# Reading a minibinder interface, mutation by mutation

A tyrosine with several arginines for neighbours marks a largely helical site on mitochondrial zinc maintenance protein 1 from Cryptococcus. The sequence used here may be just one domain of that protein.

Target: MVRSGIQQDVISLYRHGIQAMMNKPSESRPAFLLHLRYNFRNPSLKPREYIAIEHQLRKMSRMIEMLSDSSVQSISVSDEMKSWWTREVAKAQSRQSELEK

The starting design is an 83-residue helical minibinder: SKKEEMLKYLLSLTGQMFDEVAISLIGKVSEDKLFKVDKDVEKEMVKFFKELEDVSEEDFEKILDKAVEKFLKKVLKKAKKLS

The two are predicted to dock like this:
Amino acid sequence: MVRSGIQQDVISLYRHGIQAMMNKPSESRPAFLLHLRYNFRNPSLKPREYIAIEHQLRKMSRMIEMLSDSSVQSISVSDEMKSWWTREVAKAQSRQSELEK
Amino acid sequence: SKKEEMLKYLLSLTGQMFDEVAISLIGKVSEDKLFKVDKDVEKEMVKFFKELEDVSEEDFEKILDKAVEKFLKKVLKKAKKLS
Repeated sequence: MVRSGIQQDVISLYRHGIQAMMNKPSESRPAFLLHLRYNFRNPSLKPREYIAIEHQLRKMSRMIEMLSDSSVQSISVSDEMKSWWTREVAKAQSRQSELEK
Repeated sequence: SKKEEMLKYLLSLTGQMFDEVAISLIGKVSEDKLFKVDKDVEKEMVKFFKELEDVSEEDFEKILDKAVEKFLKKVLKKAKKLS
């Protein structure tokens, strides 16, 4: 069951996560941002699975809290995450080109 | 259910909107000012999702790219005022 206000909670959680990763050291910050972006936008949800989005939000909130800990200063990212981001940037750049018309 | 499928898209679409704004502003505004842009993105995204509630699942995929373009034009126009 999906409660009222879930859209706002999703939006606020992502914004908070981005802000939290921006506090990481500049040299590792891109990896933290990529890890957040990837896992938030590519949840491990199967077709027809009834798992509520609220469960996924709690999982993401816990991940953000863990990564925000000051003792966590670096993170590795997979080739899949890097490839995904390359494709996302290309899509955004194509859209930006259309907007300049 | 239909509602649960829409909420699955909510995660990916939310991230896409924030990420595309950030990509569009790389090199144009400082990272500090991106925080203020993200607040405006949040406000516009709430309106955006309310507009999509009446769109059928079939039409959603067809309309998504144009809706994103409309959203980005509005947000990036506001972002120029913050720079």

All structures and binding outcomes here are computational predictions, and none has been measured. Each step introduces mutations into the template, the best binder so far, and compares the variant with it.

## 1. Leu7→Ser + Leu11→Phe

Is the Leu7→Ser + Leu11→Phe variant predicted to bind worse than the template?

Yes, much worse. In binder helix 1, Leu7 touches target Val2, whereas serine meets target Ile53. Phe11 keeps leucine's contacts with target Phe40, Ile53 and Gln56, trading Pro43 for Val10, Leu45 and Leu57. Binder Glu31 also loses its salt bridge to target Arg29. Small, polar serine may suit this greasy patch poorly, but its effect is not isolated.

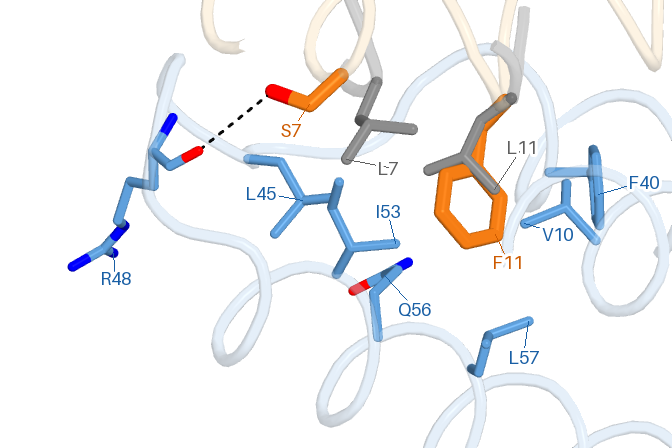
Leu7→Ser + Leu11→Phe near target Phe40, Ile53 and Leu57, with old side chains gray, new ones orange and target residues blue. The close-ups each come from a single predicted structure, whose polar contacts are dashed; the text goes by what most predictions agree on, which may be fewer bonds.

## 2. Gly15→Ala + Glu42→Leu

Is Gly15→Ala + Glu42→Leu expected to improve on the template?

No, it is a large step backward, with no reliable bound structure. Binder Gly15, in helix 1, grazes target Tyr14, Phe40 and Arg41, perhaps leaving little room for a methyl group. Binder Glu42, in helix 2, hydrogen-bonds to target Gln8 and Ser12 and forms a salt bridge with Arg15. Leucine can do neither.

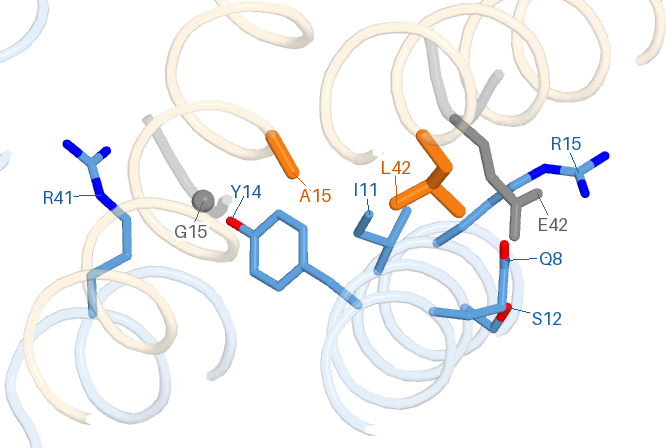
Gly15→Ala + Glu42→Leu overlaid on the template's pose, near target Gln8, Ser12, Tyr14 and Arg15.

## 3. Phe18→Met + Glu20→Lys

Would Phe18→Met + Glu20→Lys disrupt modelled binding?

Yes, severely, and the binder's placement becomes uncertain. In binder helix 1, Phe18 rests against target Ile11, Tyr14 and Arg15, while Glu20 touches target Ala92 and pairs with Arg95. Methionine lacks the flat ring, and lysine would bring a positive charge toward an arginine. Either could be costly.

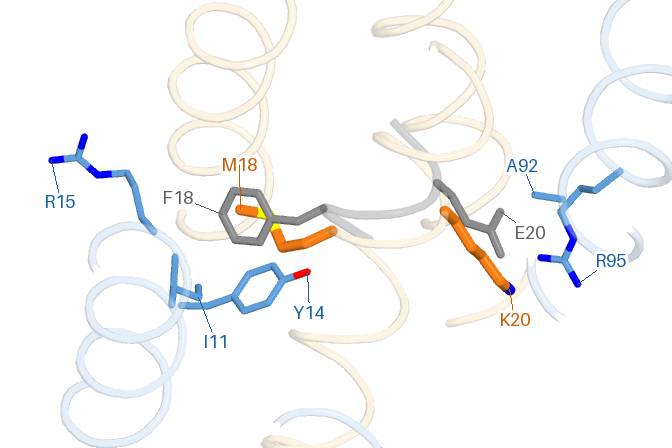
Phe18→Met + Glu20→Lys with target Ile11, Tyr14, Arg15, Ala92 and Arg95.

## 4. Phe18→Met + Val46→Phe

A colleague expects Phe18→Met + Val46→Phe to bind more poorly than the template. Does the prediction agree?

Yes, by a wide margin. Binder Met18 still meets target Tyr14 and Arg15 but loses Ile11. In binder helix 2, Val46 only brushes target Gln8 and Ile11, while phenylalanine lies against Ser4 and Gln8. Both Met18 variants fare badly, suggesting that the ring matters, though each carries a second mutation.

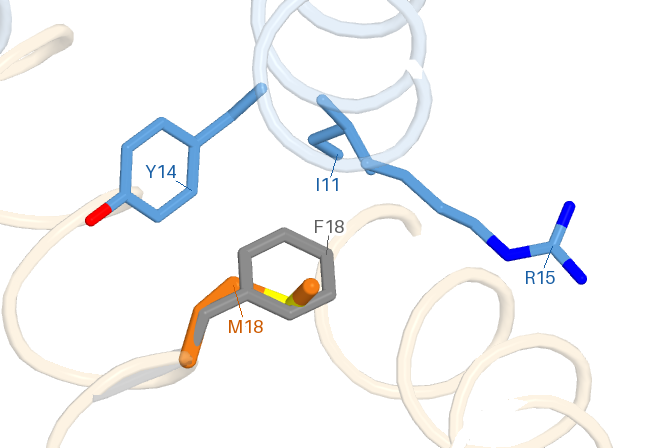
Phe18→Met with target Ile11, Tyr14 and Arg15.

## 5. Glu20→Phe + Lys39→Met

Is the Glu20→Phe + Lys39→Met variant predicted to be a worse binder than the template?

Yes, far worse, with no trustworthy complex. Phenylalanine cannot reproduce the salt bridge from binder Glu20 to target Arg95. Binder Lys39, in helix 2, lies against target Arg15, where removing a positive charge would seem harmless. The lost acid is therefore the likelier cause.

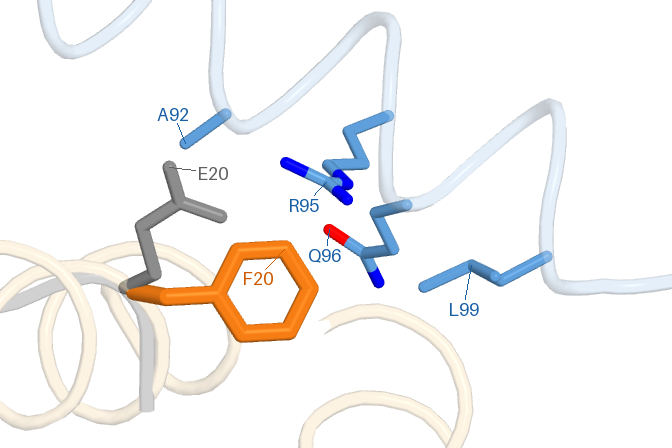
Glu20→Phe with target Ala92, Arg95, Gln96 and Leu99.

## 6. Ile23→Arg + Val46→Thr

Does Ile23→Arg + Val46→Thr improve computed binding?

No, it is a major setback, and no dependable pose emerges. Binder Ile23, in helix 1, nestles against target Trp85, Val89 and Ala92, a nonpolar surface ill suited to arginine's charge. Threonine is a milder change at a position that hardly reaches the target, so suspicion falls mainly on the arginine.

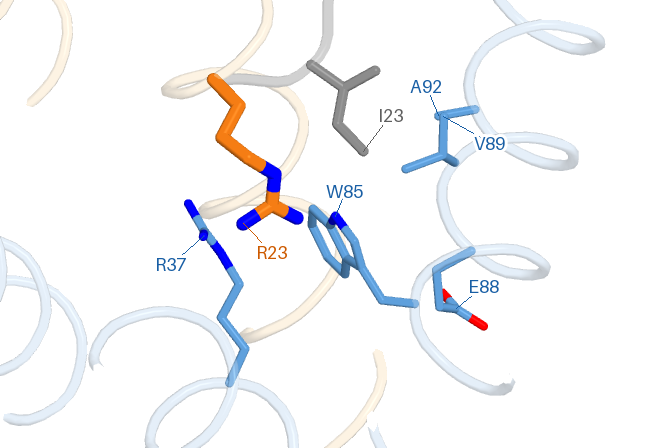
Ile23→Arg overlaid on the template's pose, near target Trp85, Val89 and Ala92.

## 7. Gln16→Asn + Glu53→Tyr

Would Gln16→Asn + Glu53→Tyr be expected to disrupt binding?

Yes, badly, leaving the docking unresolved. Binder Gln16, in helix 1, only skims target Arg41 and Arg95, and binder Glu53, in a loop, hydrogen-bonds to target Gln7. Asparagine is less favorable in helices and tyrosine removes a negative charge, but these modest contacts do not explain so large a drop.

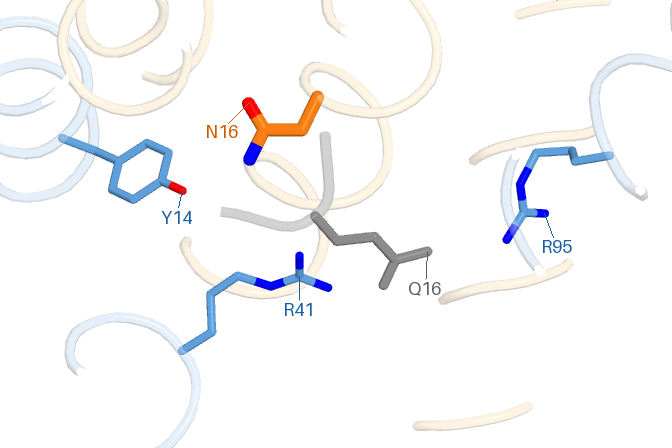
Gln16→Asn overlaid on the template's pose, near target Tyr14, Arg41 and Arg95.

## 8. Leu11→Glu + Phe49→Asn

Is a colleague right to expect weaker binding from Leu11→Glu + Phe49→Asn?

Yes, the prediction is much poorer and offers no convincing pose. Binder Leu11 covers target Phe40 and Ile53, and binder Phe49, in helix 2, covers target Gln7 and Ile11. Both replacements put polar groups against hydrophobic surface, probably giving up water without gaining a partner.

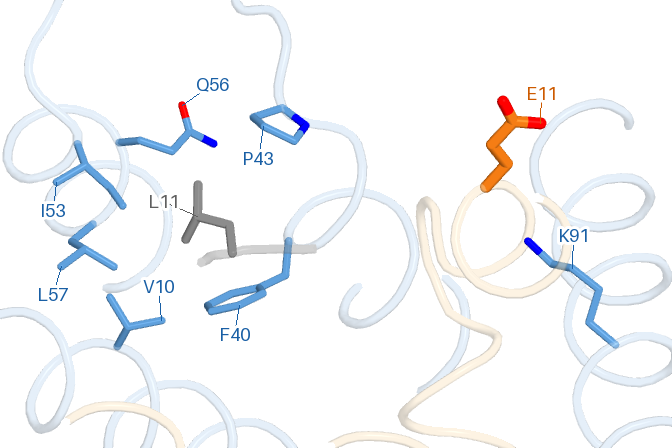
Leu11→Glu overlaid on the template's pose, near target Val10, Phe40, Ile53 and Leu57.

## 9. Leu11→Pro + Glu69→Tyr

Is the Leu11→Pro + Glu69→Tyr variant worse at binding than the template in the model?

Yes, much worse. Binder Pro11 touches target Val10, Phe40 and Ile53 but loses Pro43 and Gln56, and proline tends to distort helices. In binder helix 3, Tyr69 touches target Arg95 and Leu99 as glutamate does, without the complementary charge. Target Arg15 also loses contact with binder Phe18 and sits close to the like charge of binder Lys39. Any of these could contribute.

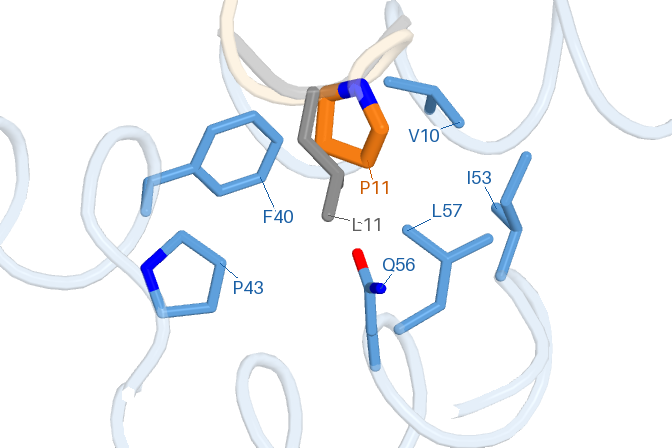
Leu11→Pro with target Val10, Phe40, Pro43, Ile53 and Gln56.

## 10. Ser24→Ala + Phe35→Lys

Is Ser24→Ala + Phe35→Lys predicted to be an improvement on the template?

Yes, and this variant becomes the template. Binder position 24, in helix 1, grazes target Gln96 before and after. In helix 2, Phe35 lies against target Gln19 and Met22, whereas lysine only brushes Gln19. Binder Glu20 gains a backbone hydrogen bond to target Gln96, while binder Leu11 loses target Gln56. Alanine may steady the helix and lysine may suit an exposed edge, but neither can be credited separately.

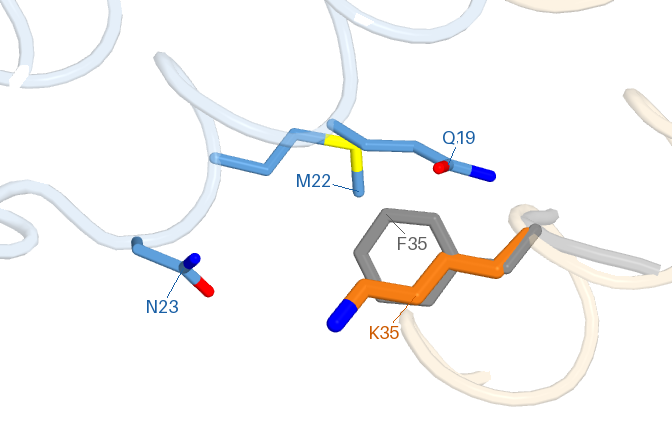
Phe35→Lys with target Gln19, Met22 and Asn23.

## 11. Gly15→Leu + Leu72→Trp

Would Gly15→Leu + Leu72→Trp disrupt predicted binding?

Yes, severely, and no credible complex remains. Binder Gly15 sits by target Tyr14 and Arg41, while binder Leu72, in helix 3, lies against target Arg95 and Leu99. Both mutations add bulk. Together with the Ala15 variant, this hints that position 15 lacks room for a side chain, although tryptophan could also crowd the interface.

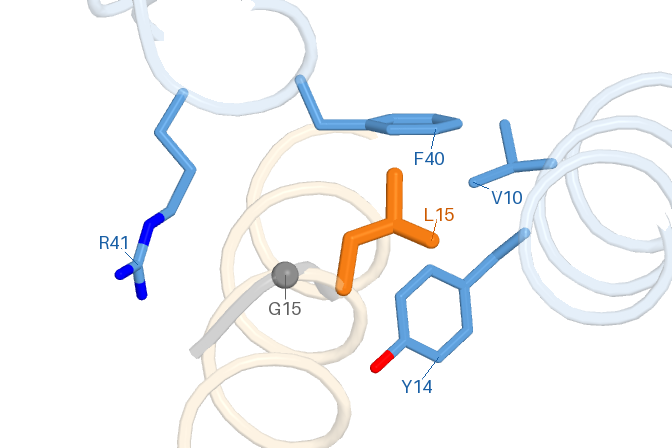
Gly15→Leu with target Val10, Tyr14, Phe40 and Arg41.

## 12. Phe18→Glu + Phe49→Asp

A colleague thinks Phe18→Glu + Phe49→Asp will bind more poorly than the template. Does the computation agree?

Yes, predicted binding falls sharply and the pose is unreliable. The binder's Phe18 and Phe49 both shield target Ile11. An acid at position 18 might pair with target Arg15, but losing both rings probably sacrifices more hydrophobic burial than that could repay.

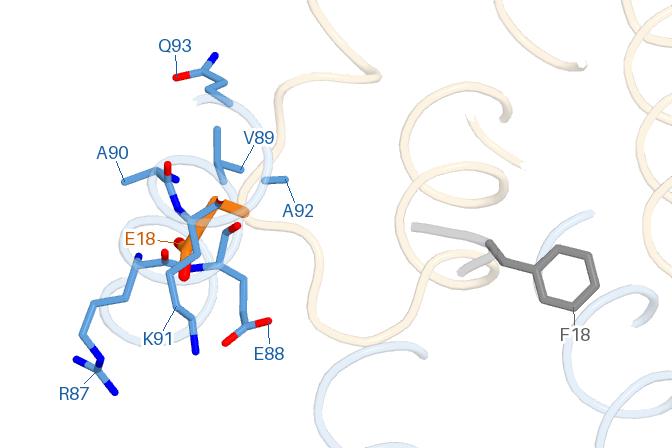
Phe18→Glu overlaid on the template's pose, with target Glu88, Val89, Lys91 and Ala92 drawn.

## 13. Glu20→Asp + Glu53→Asp

Is the Glu20→Asp + Glu53→Asp variant predicted to bind worse than the template?

No, they are comparable, and the template stays. Binder Asp20 preserves the contact with target Ala92, the salt bridge to Arg95 and the backbone hydrogen bond to Gln96. Binder position 53 only skims target Gln7 with either acid. Beside the lysine and phenylalanine variants, this suggests that charge matters more than length at position 20.

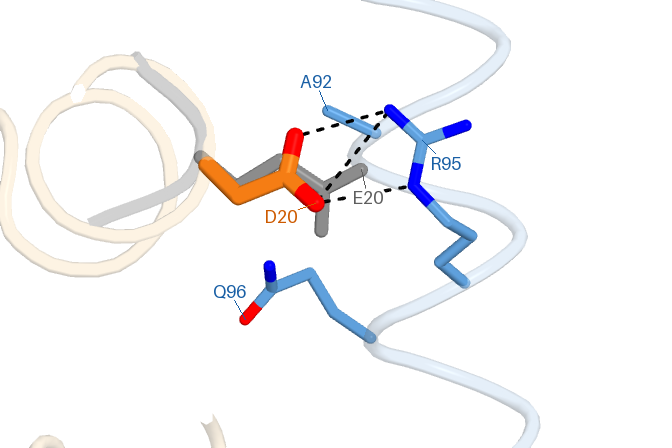
Glu20→Asp with target Ala92, Arg95 and Gln96.

## 14. Ala22→Val + Ile23→Trp

Is Ala22→Val + Ile23→Trp expected to improve on the template?

No, it falls far behind, without a well-defined pose. In binder helix 1, Ala22 grazes target Arg37 and Ile23 fits against target Trp85, Val89 and Ala92. Both replacements are hydrophobic but larger. Like arginine, tryptophan may be too big for position 23, though valine's branching could also strain the helix.

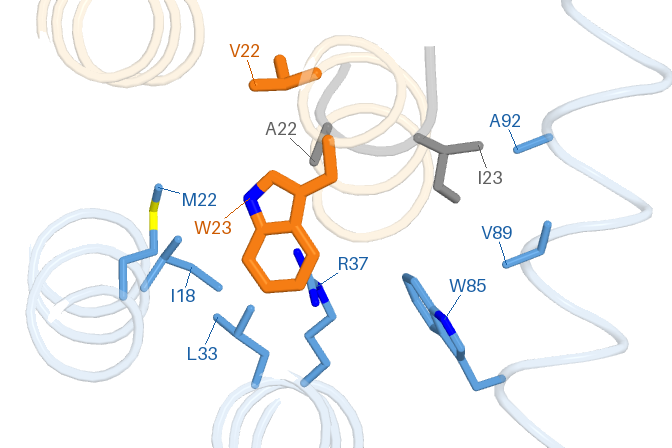
Ala22→Val + Ile23→Trp overlaid on the template's pose, near target Arg37, Trp85, Val89 and Ala92.

## 15. Leu11→Phe + Glu42→Asp

Would Leu11→Phe + Glu42→Asp disrupt binding in the model?

No, predicted binding looks about the same, so the template is kept. Binder Leu11 here touches target Phe40 and Pro43; phenylalanine leaves Pro43 but adds Val10, Ile53, Gln56 and Leu57. Binder Asp42 keeps the salt bridge to target Arg15 while losing the hydrogen bonds to Gln8 and Ser12 and the contact with Ile11. Gains and losses may cancel. That Phe11 is tolerated here points toward Ser7 as the problem in step 1.

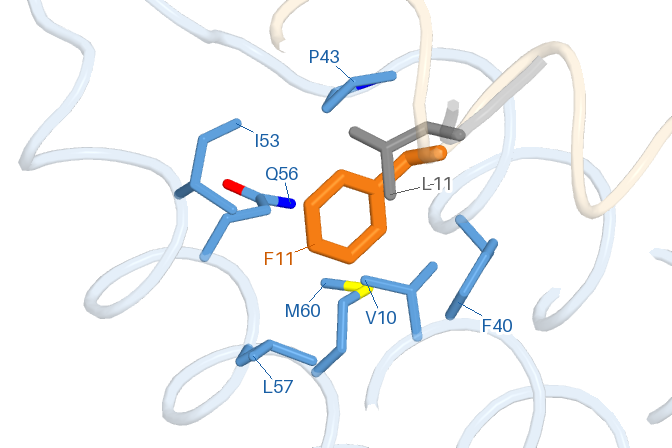
Leu11→Phe with target Val10, Phe40, Ile53, Gln56 and Leu57.

## 16. Asp40→Met + Leu52→Phe

Is a colleague right that Asp40→Met + Leu52→Phe should bind more poorly than the template?

No, it is predicted to bind more strongly and becomes the template. Both positions lie in binder helix 2, and neither touches the target consistently before or after. Binder Leu11 trades target Pro43 for Gln56, which hardly explains the gain. Better helix stability or packing within the binder is one possibility.

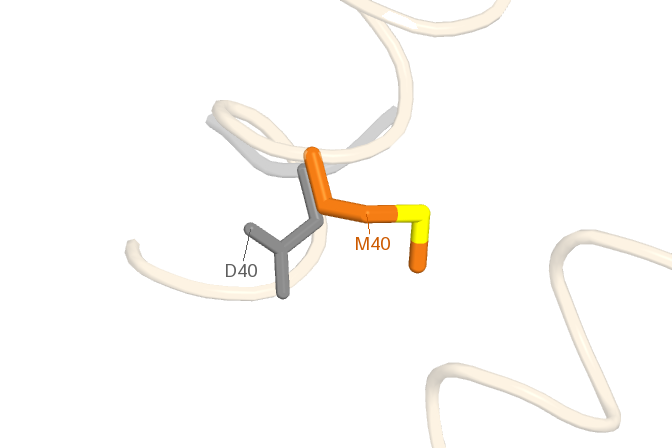
Asp40→Met, with no target residue close enough to be drawn.

## 17. Met45→Glu + Glu69→Asp

Is the Met45→Glu + Glu69→Asp variant predicted to be worse than the template?

Yes, far worse, and its placement is uncertain. Binder Met45, in helix 2, covers target Ile11, an unpromising neighbour for a charge. Binder Glu69 touches target Leu99 and now forms a salt bridge with Arg95, which shorter aspartate might not reach. Either mutation could be responsible.

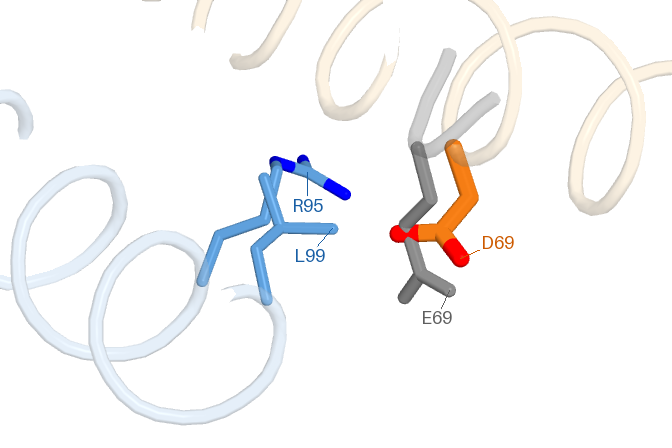
Glu69→Asp overlaid on the template's pose, near target Arg95 and Leu99.

## What this target wants from a binder

The best design is the template from step 16, carrying Ser24→Ala + Phe35→Lys + Asp40→Met + Leu52→Phe. Its predicted binding is far better than the starting design's, and its interface is modelled with confidence.

Final sequence: SKKEEMLKYLLSLTGQMFDEVAIALIGKVSEDKLKKVDKMVEKEMVKFFKEFEDVSEEDFEKILDKAVEKFLKKVLKKAKKLS

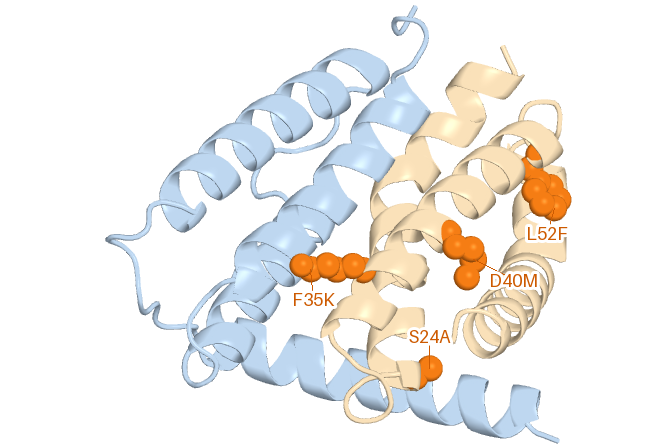
The final complex, with the target pale blue, the binder pale orange and side chains that differ from the start as orange spheres.

The predictions favor hydrophobic side chains along binder helices 1 and 2. Binder Leu7 meets target Val2, Tyr50 and Ile53, while leucine or phenylalanine at position 11 covers target Val10 and Phe40. The binder's Thr14, Phe18, Met45 and Phe49 surround target Ile11, and binder Ile23 fits against target Trp85, Val89 and Ala92.

They also favor acids facing the target's arginines. Binder Asp19, never mutated here, pairs with target Arg37 and Arg41 and hydrogen-bonds to Tyr14. Binder Glu42 pairs with target Arg15, and binder Glu20 and Glu69 with target Arg95. Aspartate appears acceptable at positions 20 and 42.

The changes to avoid appear to be removing those acids, placing polar groups on the hydrophobic patches, putting proline in helix 1, and adding bulk at binder positions 15, 22 or 23. Because every step pairs two mutations, these preferences remain inferences. The predicted gains come from the edge of the interface and beyond it, with the central side chains left intact.